# Design review: an antibody Fv against a stress-response A/B barrel protein

The target is a stress-response A/B barrel domain-containing protein from Pseudomonadota, possibly a single domain of it.

Target sequence: MMQHVVMFRRLPHVVADPAREAALVERMRGLDREIDFIRAWRVSANELDRPICWDYLLEATFDDAAAVARYLPHPAHQALIAELKTYFEWVACDYTR

Starting Fv: VH: EVQLQESGAELMKPGASVKISCKATGYIKEYGGIEWIKQRPGHSLEWIGEIYLRSGVAYYNEKVKGKVTFTADASSNTAYMQLSSLTSEDSAVYYCARWEGGKKYWGQGTTLTVSS VL: DIELTQSPATLSVTPGDSVSLSCRASQSIGMALHWYQQKSHESPRLLIKYATESISGIPSRFSGSGSGTDFTLSINSVETEDFGVYFCQQSLERPRTFGGGTKLDIK

Predicted structure:
Amino acid sequence: MMQHVVMFRRLPHVVADPAREAALVERMRGLDREIDFIRAWRVSANELDRPICWDYLLEATFDDAAAVARYLPHPAHQALIAELKTYFEWVACDYTR
Amino acid sequence: EVQLQESGAELMKPGASVKISCKATGYIKEYGGIEWIKQRPGHSLEWIGEIYLRSGVAYYNEKVKGKVTFTADASSNTAYMQLSSLTSEDSAVYYCARWEGGKKYWGQGTTLTVSS
Amino acid sequence: DIELTQSPATLSVTPGDSVSLSCRASQSIGMALHWYQQKSHESPRLLIKYATESISGIPSRFSGSGSGTDFTLSINSVETEDFGVYFCQQSLERPRTFGGGTKLDIK
């Protein structure tokens, strides 16, 4: 199975808005309700205040690389990204397990 | 099976307030929201807004600003919609809806009748 | 707000006919378009999500096509249980909006 792991970090110039962020994270946590070929989906907040730590971790499982390729352009994912990119940057790692 | 159960029909006087509930049951994932949709007789569907159950954050259609308030009880997977200062224009069927497992589930609808 | 215009307003057909229902968006919505069926005195039922994606439990005679501003719901070989009103809905942005509906009647 293909693992899709993403770390998110707040952009440095964005004005803090805890309610907006909570709604975005909850929307991110629920994306697999709309995209039914996602096998596992979990978003976790960083708990330790260390300079090397990012703010959120997404852990997702897909059947294979083709499923990830289908997910990336999916309109539900793209709508979420369009909002997320205003407030976050991210890095990803995809690997087989 | 996933099911959305709304509160029963309401007959109200103008100027009153009413609170409609929507309870999700069955295999329900913890995160996500409930949408509210209005349908007046002979009219199309009108999206009122949505609330995310865990955060309590709500989004409203600008057309219902000041009319509608959403609340949620995450522990019971229940959303609430309160309508205030009721007029005859608020007479409609009110649906709740939710994405789950790649499908969209709808409540059975709550009929609200506002008459003097 | 994104307006959705459905045509025709009413479509009268004989069971066994194949039909196409149109939904046009006032601006591009990509593929963020959903189709619902509503029968008299019932809640809407999701038929097609994201313009073309099938829904488990919906008959295969229902299919969706299109992107951007022009979308089509196709029903191959209409059955008597298919009569009712069909709505399109966009989910690209808030507020979500619905089309005015197409009533599918028996001829």

The site is mostly helical. One stretch, from A22 to D36, presents small alanines among charged side chains such as E26, R27, R33 and E34. A neighboring patch includes H74, P75 and A76. The starting heavy chain (HC) meets the first stretch, while the light chain (LC) spans E34 and the neighboring patch.

All structures and outcomes here are computed, and none has been tested experimentally. Numbering is sequential along each chain, and residues without an HC or LC label belong to the target. Each round edits the best design so far, called the reference.

## The loops around R33 and the P75 patch

In round 1, HC G32E + HC W99S + LC R94F is judged a far worse binder than the starting reference in the prediction. The variant has no reliable pose, so only the old contacts can guide us. HC W99 packs against R33 and E34, a surface that serine is probably too small to cover. The new glutamate may also be repelled by E26, which HC G32 grazes. LC R94 sits near the like-charged R27, and the effect of replacing it cannot be separated out.

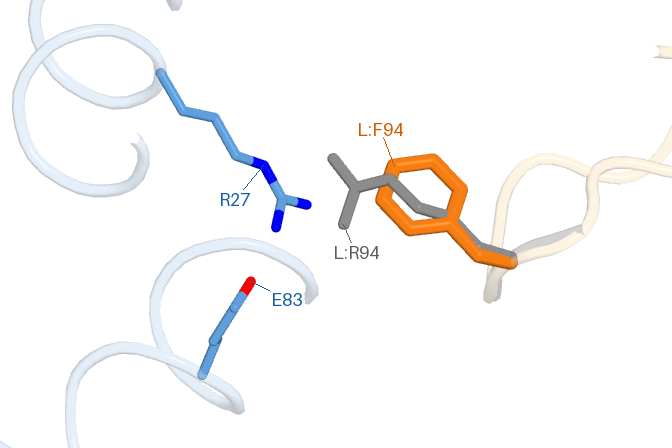
LC R94F near R27 and E83, overlaid on the reference pose, with the old side chain gray, the new one orange and target residues blue. Throughout, dashed lines are the polar contacts of just the one model drawn; some don't hold up in repeat predictions, and the text doesn't count them.

In predicted binding, round 2's HC R54D + HC Y59F + HC G102Y is a large step backward. No dependable placement emerges. In the reference, HC R54 makes a backbone hydrogen bond to E26, HC Y59 rests on A23, and HC G102 bonds backbone to backbone with R33. Such a close approach may leave no room for tyrosine, though any of the edits could contribute.

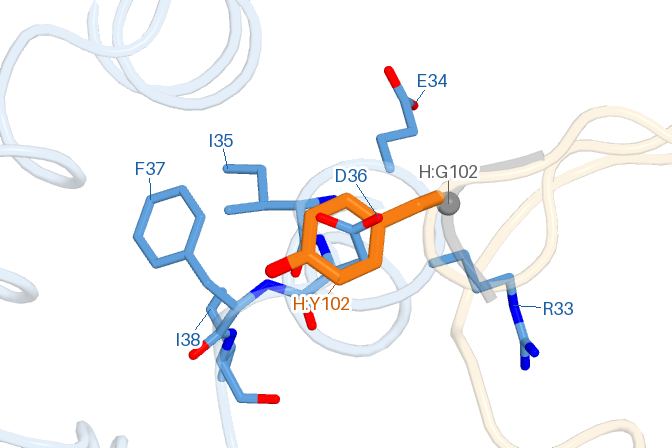
HC G102Y overlaid on the reference pose, beside target residues R33 through I38.

Round 3 grafts LC M31K + LC A32V onto the reference and improves its predicted grip. LC K31 packs on P75, which methionine only brushed, and LC V32 lightly reaches P75 and A79, where alanine had no steady contact. The lysine's hydrocarbon stem and the larger valine plausibly cover this nonpolar patch better. Both edits carry forward.

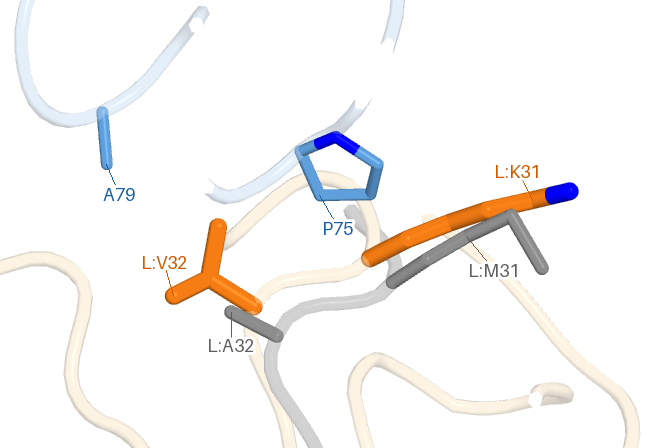
LC M31K + LC A32V with P75 and A79.

Round 4 compares HC V57T + HC W99G + LC R94L with the new reference, and modelled binding is far worse. The complex is not confidently placed. Glycine removes the HC W99 ring from R33 and E34, threonine adds polarity where HC V57 touches A19 and A23, and leucine cannot keep the salt bridge that LC R94 now makes with E83. Each is a possible cost.

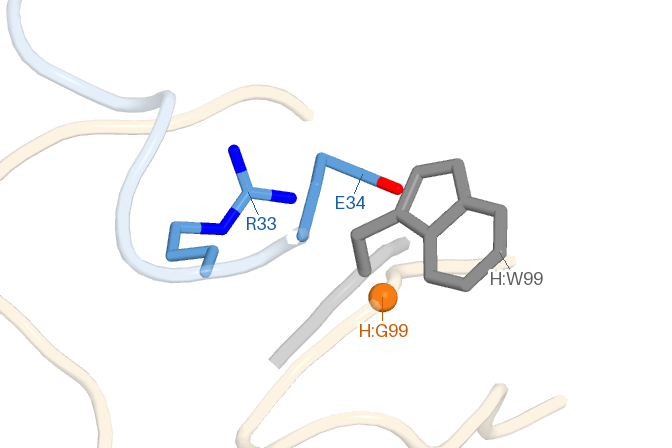
HC W99G with R33 and E34.

## The heavy chain along the E26 helix

Round 5's HC Y31F is neither a gain nor a loss in predicted binding. Phenylalanine keeps the packing on R29 and the backbone hydrogen bond to R33 but loses the packing on E26. The hydroxyl therefore appears dispensable, and the reference stays as it is.

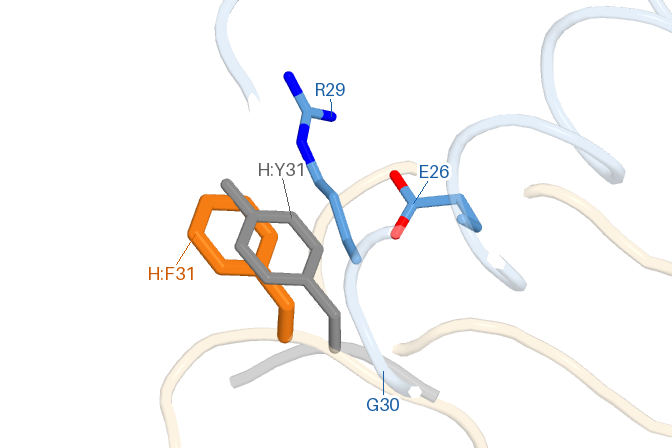
HC Y31F with E26, R29 and G30.

In round 6, adding HC Y52F + HC R54G + HC W99K greatly loosens the computed grip, leaving no trustworthy pose. HC Y52 lies against E26 and R27, and HC R54 packs on E26 as well as bonding to it. Phenylalanine retains a ring, while glycine may make the loop more flexible. Lysine replaces the broad HC W99 ring with a positive charge beside R33, a likely but unproven liability.

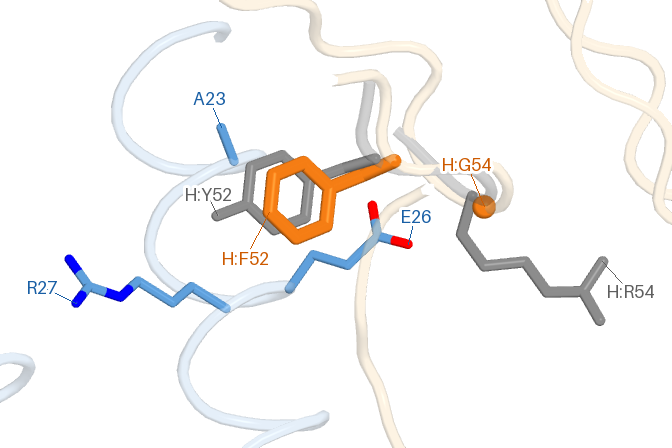
HC Y52F + HC R54G overlaid on the reference pose, with A23, E26 and R27.

Round 7 sets HC Y31F + HC G32L + HC Y52F against the reference, and its binding is predicted to be better. HC L32 trades glycine's backbone bond to E26 for packing on R29 and R33. HC F52 still lies on E26 and R27, while HC F31 has no steady contact.

Nearby contacts shift too. HC E30 gains a backbone hydrogen bond to R33 as HC W99 loses one, HC E100 goes from packing on R33 to a salt bridge, and HC K29 stops packing on D32. Leucine against the arginines' hydrocarbon stems is an attractive explanation, but it is not isolated. All three edits carry forward.

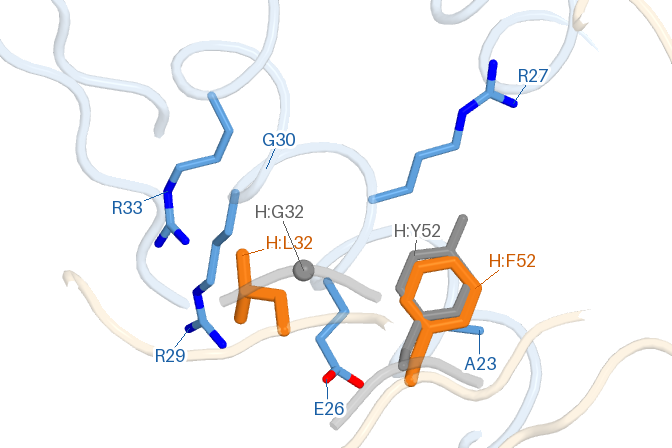
HC G32L + HC Y52F with A23, E26, R27, R29, G30 and R33.

## The surroundings of R33 and E34

For predicted binding, HC K29L + HC L32G + HC W99L in round 8 is a major setback. No confident pose results. The edits remove the HC K29 salt bridge to D32, take HC L32 off R29 and R33, and shrink the side chain covering R33 and E34. Together they probably strip too much support from this region.

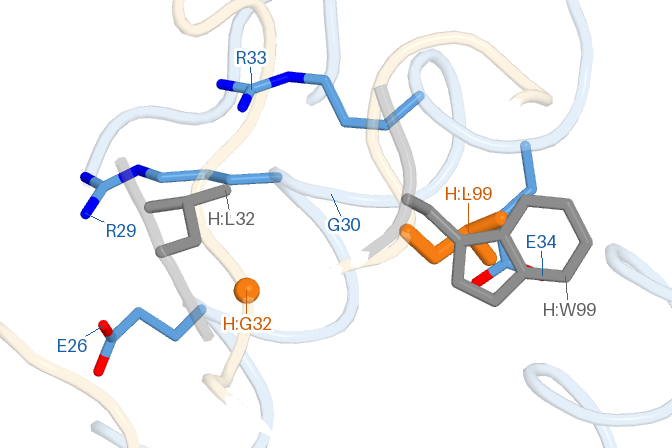
HC L32G + HC W99L overlaid on the reference pose, with E26, R29, G30, R33 and E34.

Round 9 introduces HC E30K alone, and the modelled grip loosens sharply. The variant cannot be placed reliably. The old contact with R33 is a backbone hydrogen bond, which lysine could in principle keep, so that contact alone does not explain the result. Reversing the charge near R29 and R33 may create repulsion or shift the loop.

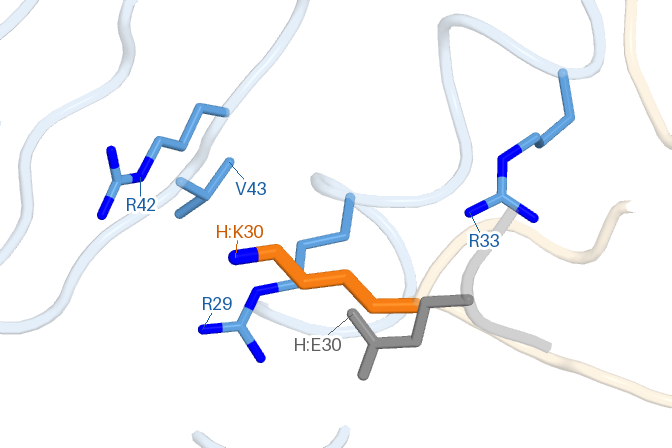
HC E30K overlaid on the reference pose, with R29, R33, R42 and V43.

In round 10, HC G102N is judged far worse than the reference in computed binding. Again the pose is unresolved. Glycine permits close approach and unusual backbone angles, either of which may be needed for its backbone bond with R33. This single edit also makes HC G102Y a stronger suspect in round 2.

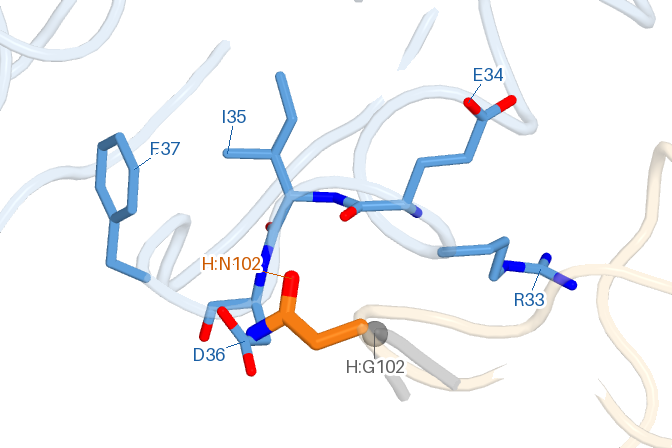
HC G102N overlaid on the reference pose, beside target residues R33 through F37.

Round 11's HC W99N + HC E100D + LC Y50H is a long step back in expected binding, with no settled pose. Asparagine offers less surface to R33 and E34, and the shorter aspartate may not reach R33 for a salt bridge. Histidine may fail to reproduce LC Y50's hydrogen bond to E34 and its packing on H74, P75 and A76. Their separate effects are unknown.

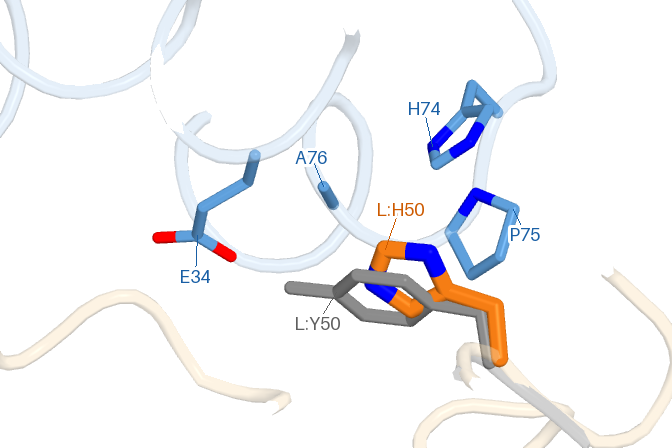
LC Y50H overlaid on the reference pose, with E34, H74, P75 and A76.

## The rim and both helical patches

Grafting LC G30S onto the reference in round 12 tightens the predicted grip, and the edit carries forward. Neither glycine nor serine steadily touches the target, and the new contact is elsewhere, between HC F52 and A23. Serine might steady its loop, but the contacts offer no direct explanation.

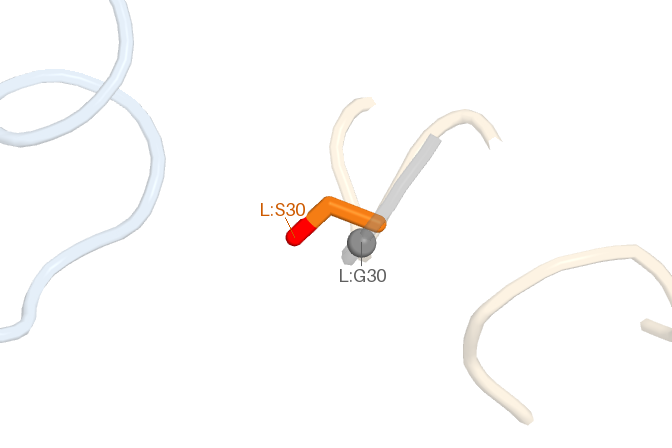
LC G30S, with no target residue close enough to be drawn.

Round 13 weighs HC E30W + HC E100W against that reference, and predicted binding is much worse. No credible pose is found. Both glutamates contact R33, HC E30 by a backbone bond and HC E100 by a salt bridge. The tryptophans remove negative charge and may crowd the arginine. As with HC E30K, the loss of the acid itself may matter.

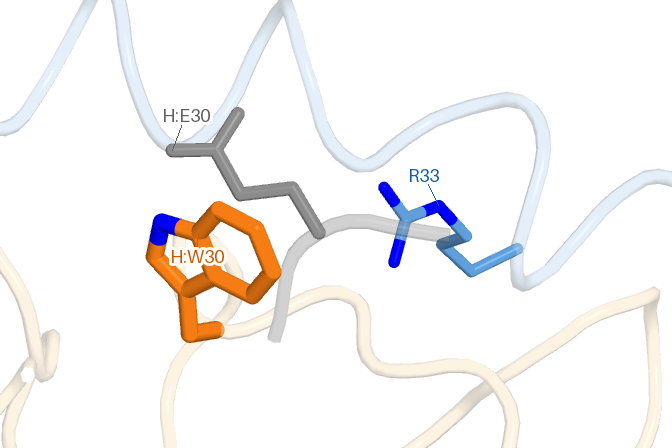
HC E30W overlaid on the reference pose, beside R33.

In round 14, HC R54E + HC Y59N + LC R94Y is an improvement in modelled binding. LC Y94 packs on R27, where the old arginine only grazed E83. HC E54 loses arginine's contacts with E26, and HC N59 merely skims A23. HC V57 moves off A19 and gains A22 and E26. Meanwhile HC F52 leaves A23, HC S55 loses its backbone bond to E26, and LC R96 comes near the like-charged R27.

The tyrosine ring against R27 may outweigh these losses. However, LC R94F belongs to the round 1 variant with far worse predicted binding, so an aromatic ring here is no guarantee. All three edits carry forward together.

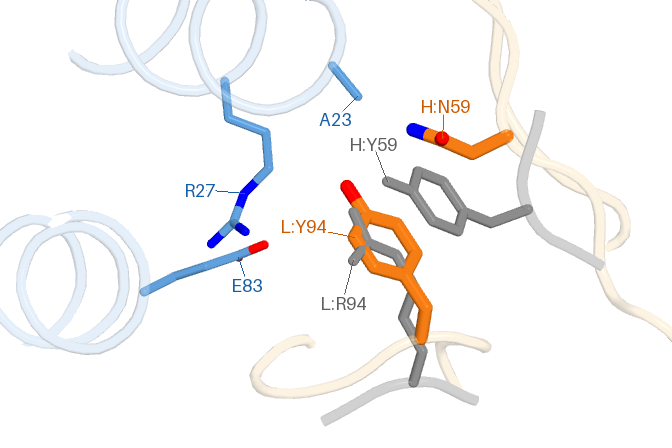
LC R94Y + HC Y59N with A23, R27 and E83.

In round 15, LC Y50R greatly weakens the predicted grip and leaves no reliable pose. Tyrosine hydrogen-bonds to E34 while packing on H74, P75 and A76. Arginine could pair with E34, but its flexible chain probably cannot replace the ring's fit against that patch.

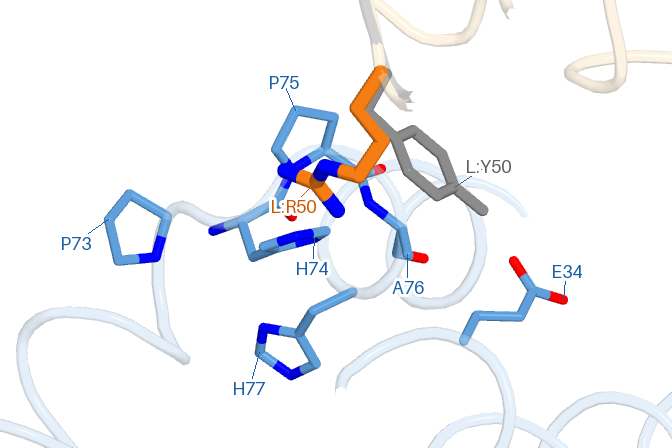
LC Y50R overlaid on the reference pose, with E34 and P73 through H77.

## What the target asks of a binder

The round 14 design is best overall, with a confidently modelled interface and far better predicted binding than the start. It carries HC Y31F + HC G32L + HC Y52F + HC R54E + HC Y59N and LC G30S + LC M31K + LC A32V + LC R94Y.

Final Fv: VH: EVQLQESGAELMKPGASVKISCKATGYIKEFLGIEWIKQRPGHSLEWIGEIFLESGVANYNEKVKGKVTFTADASSNTAYMQLSSLTSEDSAVYYCARWEGGKKYWGQGTTLTVSS VL: DIELTQSPATLSVTPGDSVSLSCRASQSISKVLHWYQQKSHESPRLLIKYATESISGIPSRFSGSGSGTDFTLSINSVETEDFGVYFCQQSLEYPRTFGGGTKLDIK

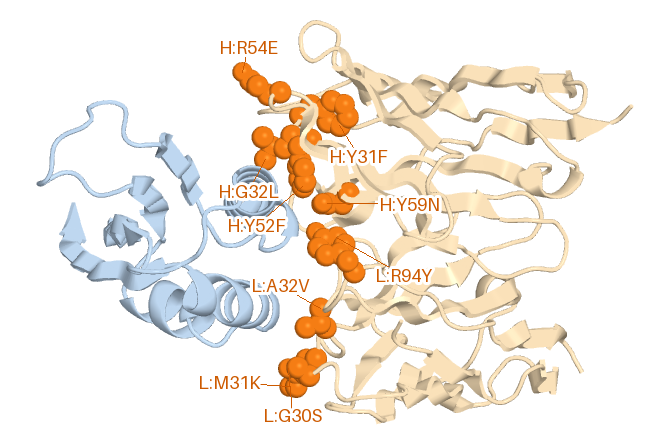
The final complex, with the target pale blue, the binder pale orange and side chains that differ from the start as orange spheres.

The predictions favor surrounding R33 with nonpolar packing from HC L32 and HC W99, a salt bridge from HC E100, and backbone bonds from HC E30, HC G101 and HC G102. Every variant lacking HC W99 has far worse predicted binding, although each also carries other edits.

Along the same helix, they favor nonpolar HC F52 and HC V57 with a hydroxyl at HC S55 around E26, and the LC Y94 ring on R27. On the other side, they favor LC Y50 linking E34 to the H74–A76 patch, supported by LC K31 on P75 and hydrogen bonds from LC K49 to E34 and LC E53 to H74.

The clearest changes to avoid, each computed to be very costly alone, are lysine at HC 30, asparagine in place of the glycine at HC 102, and arginine in place of the tyrosine at LC 50.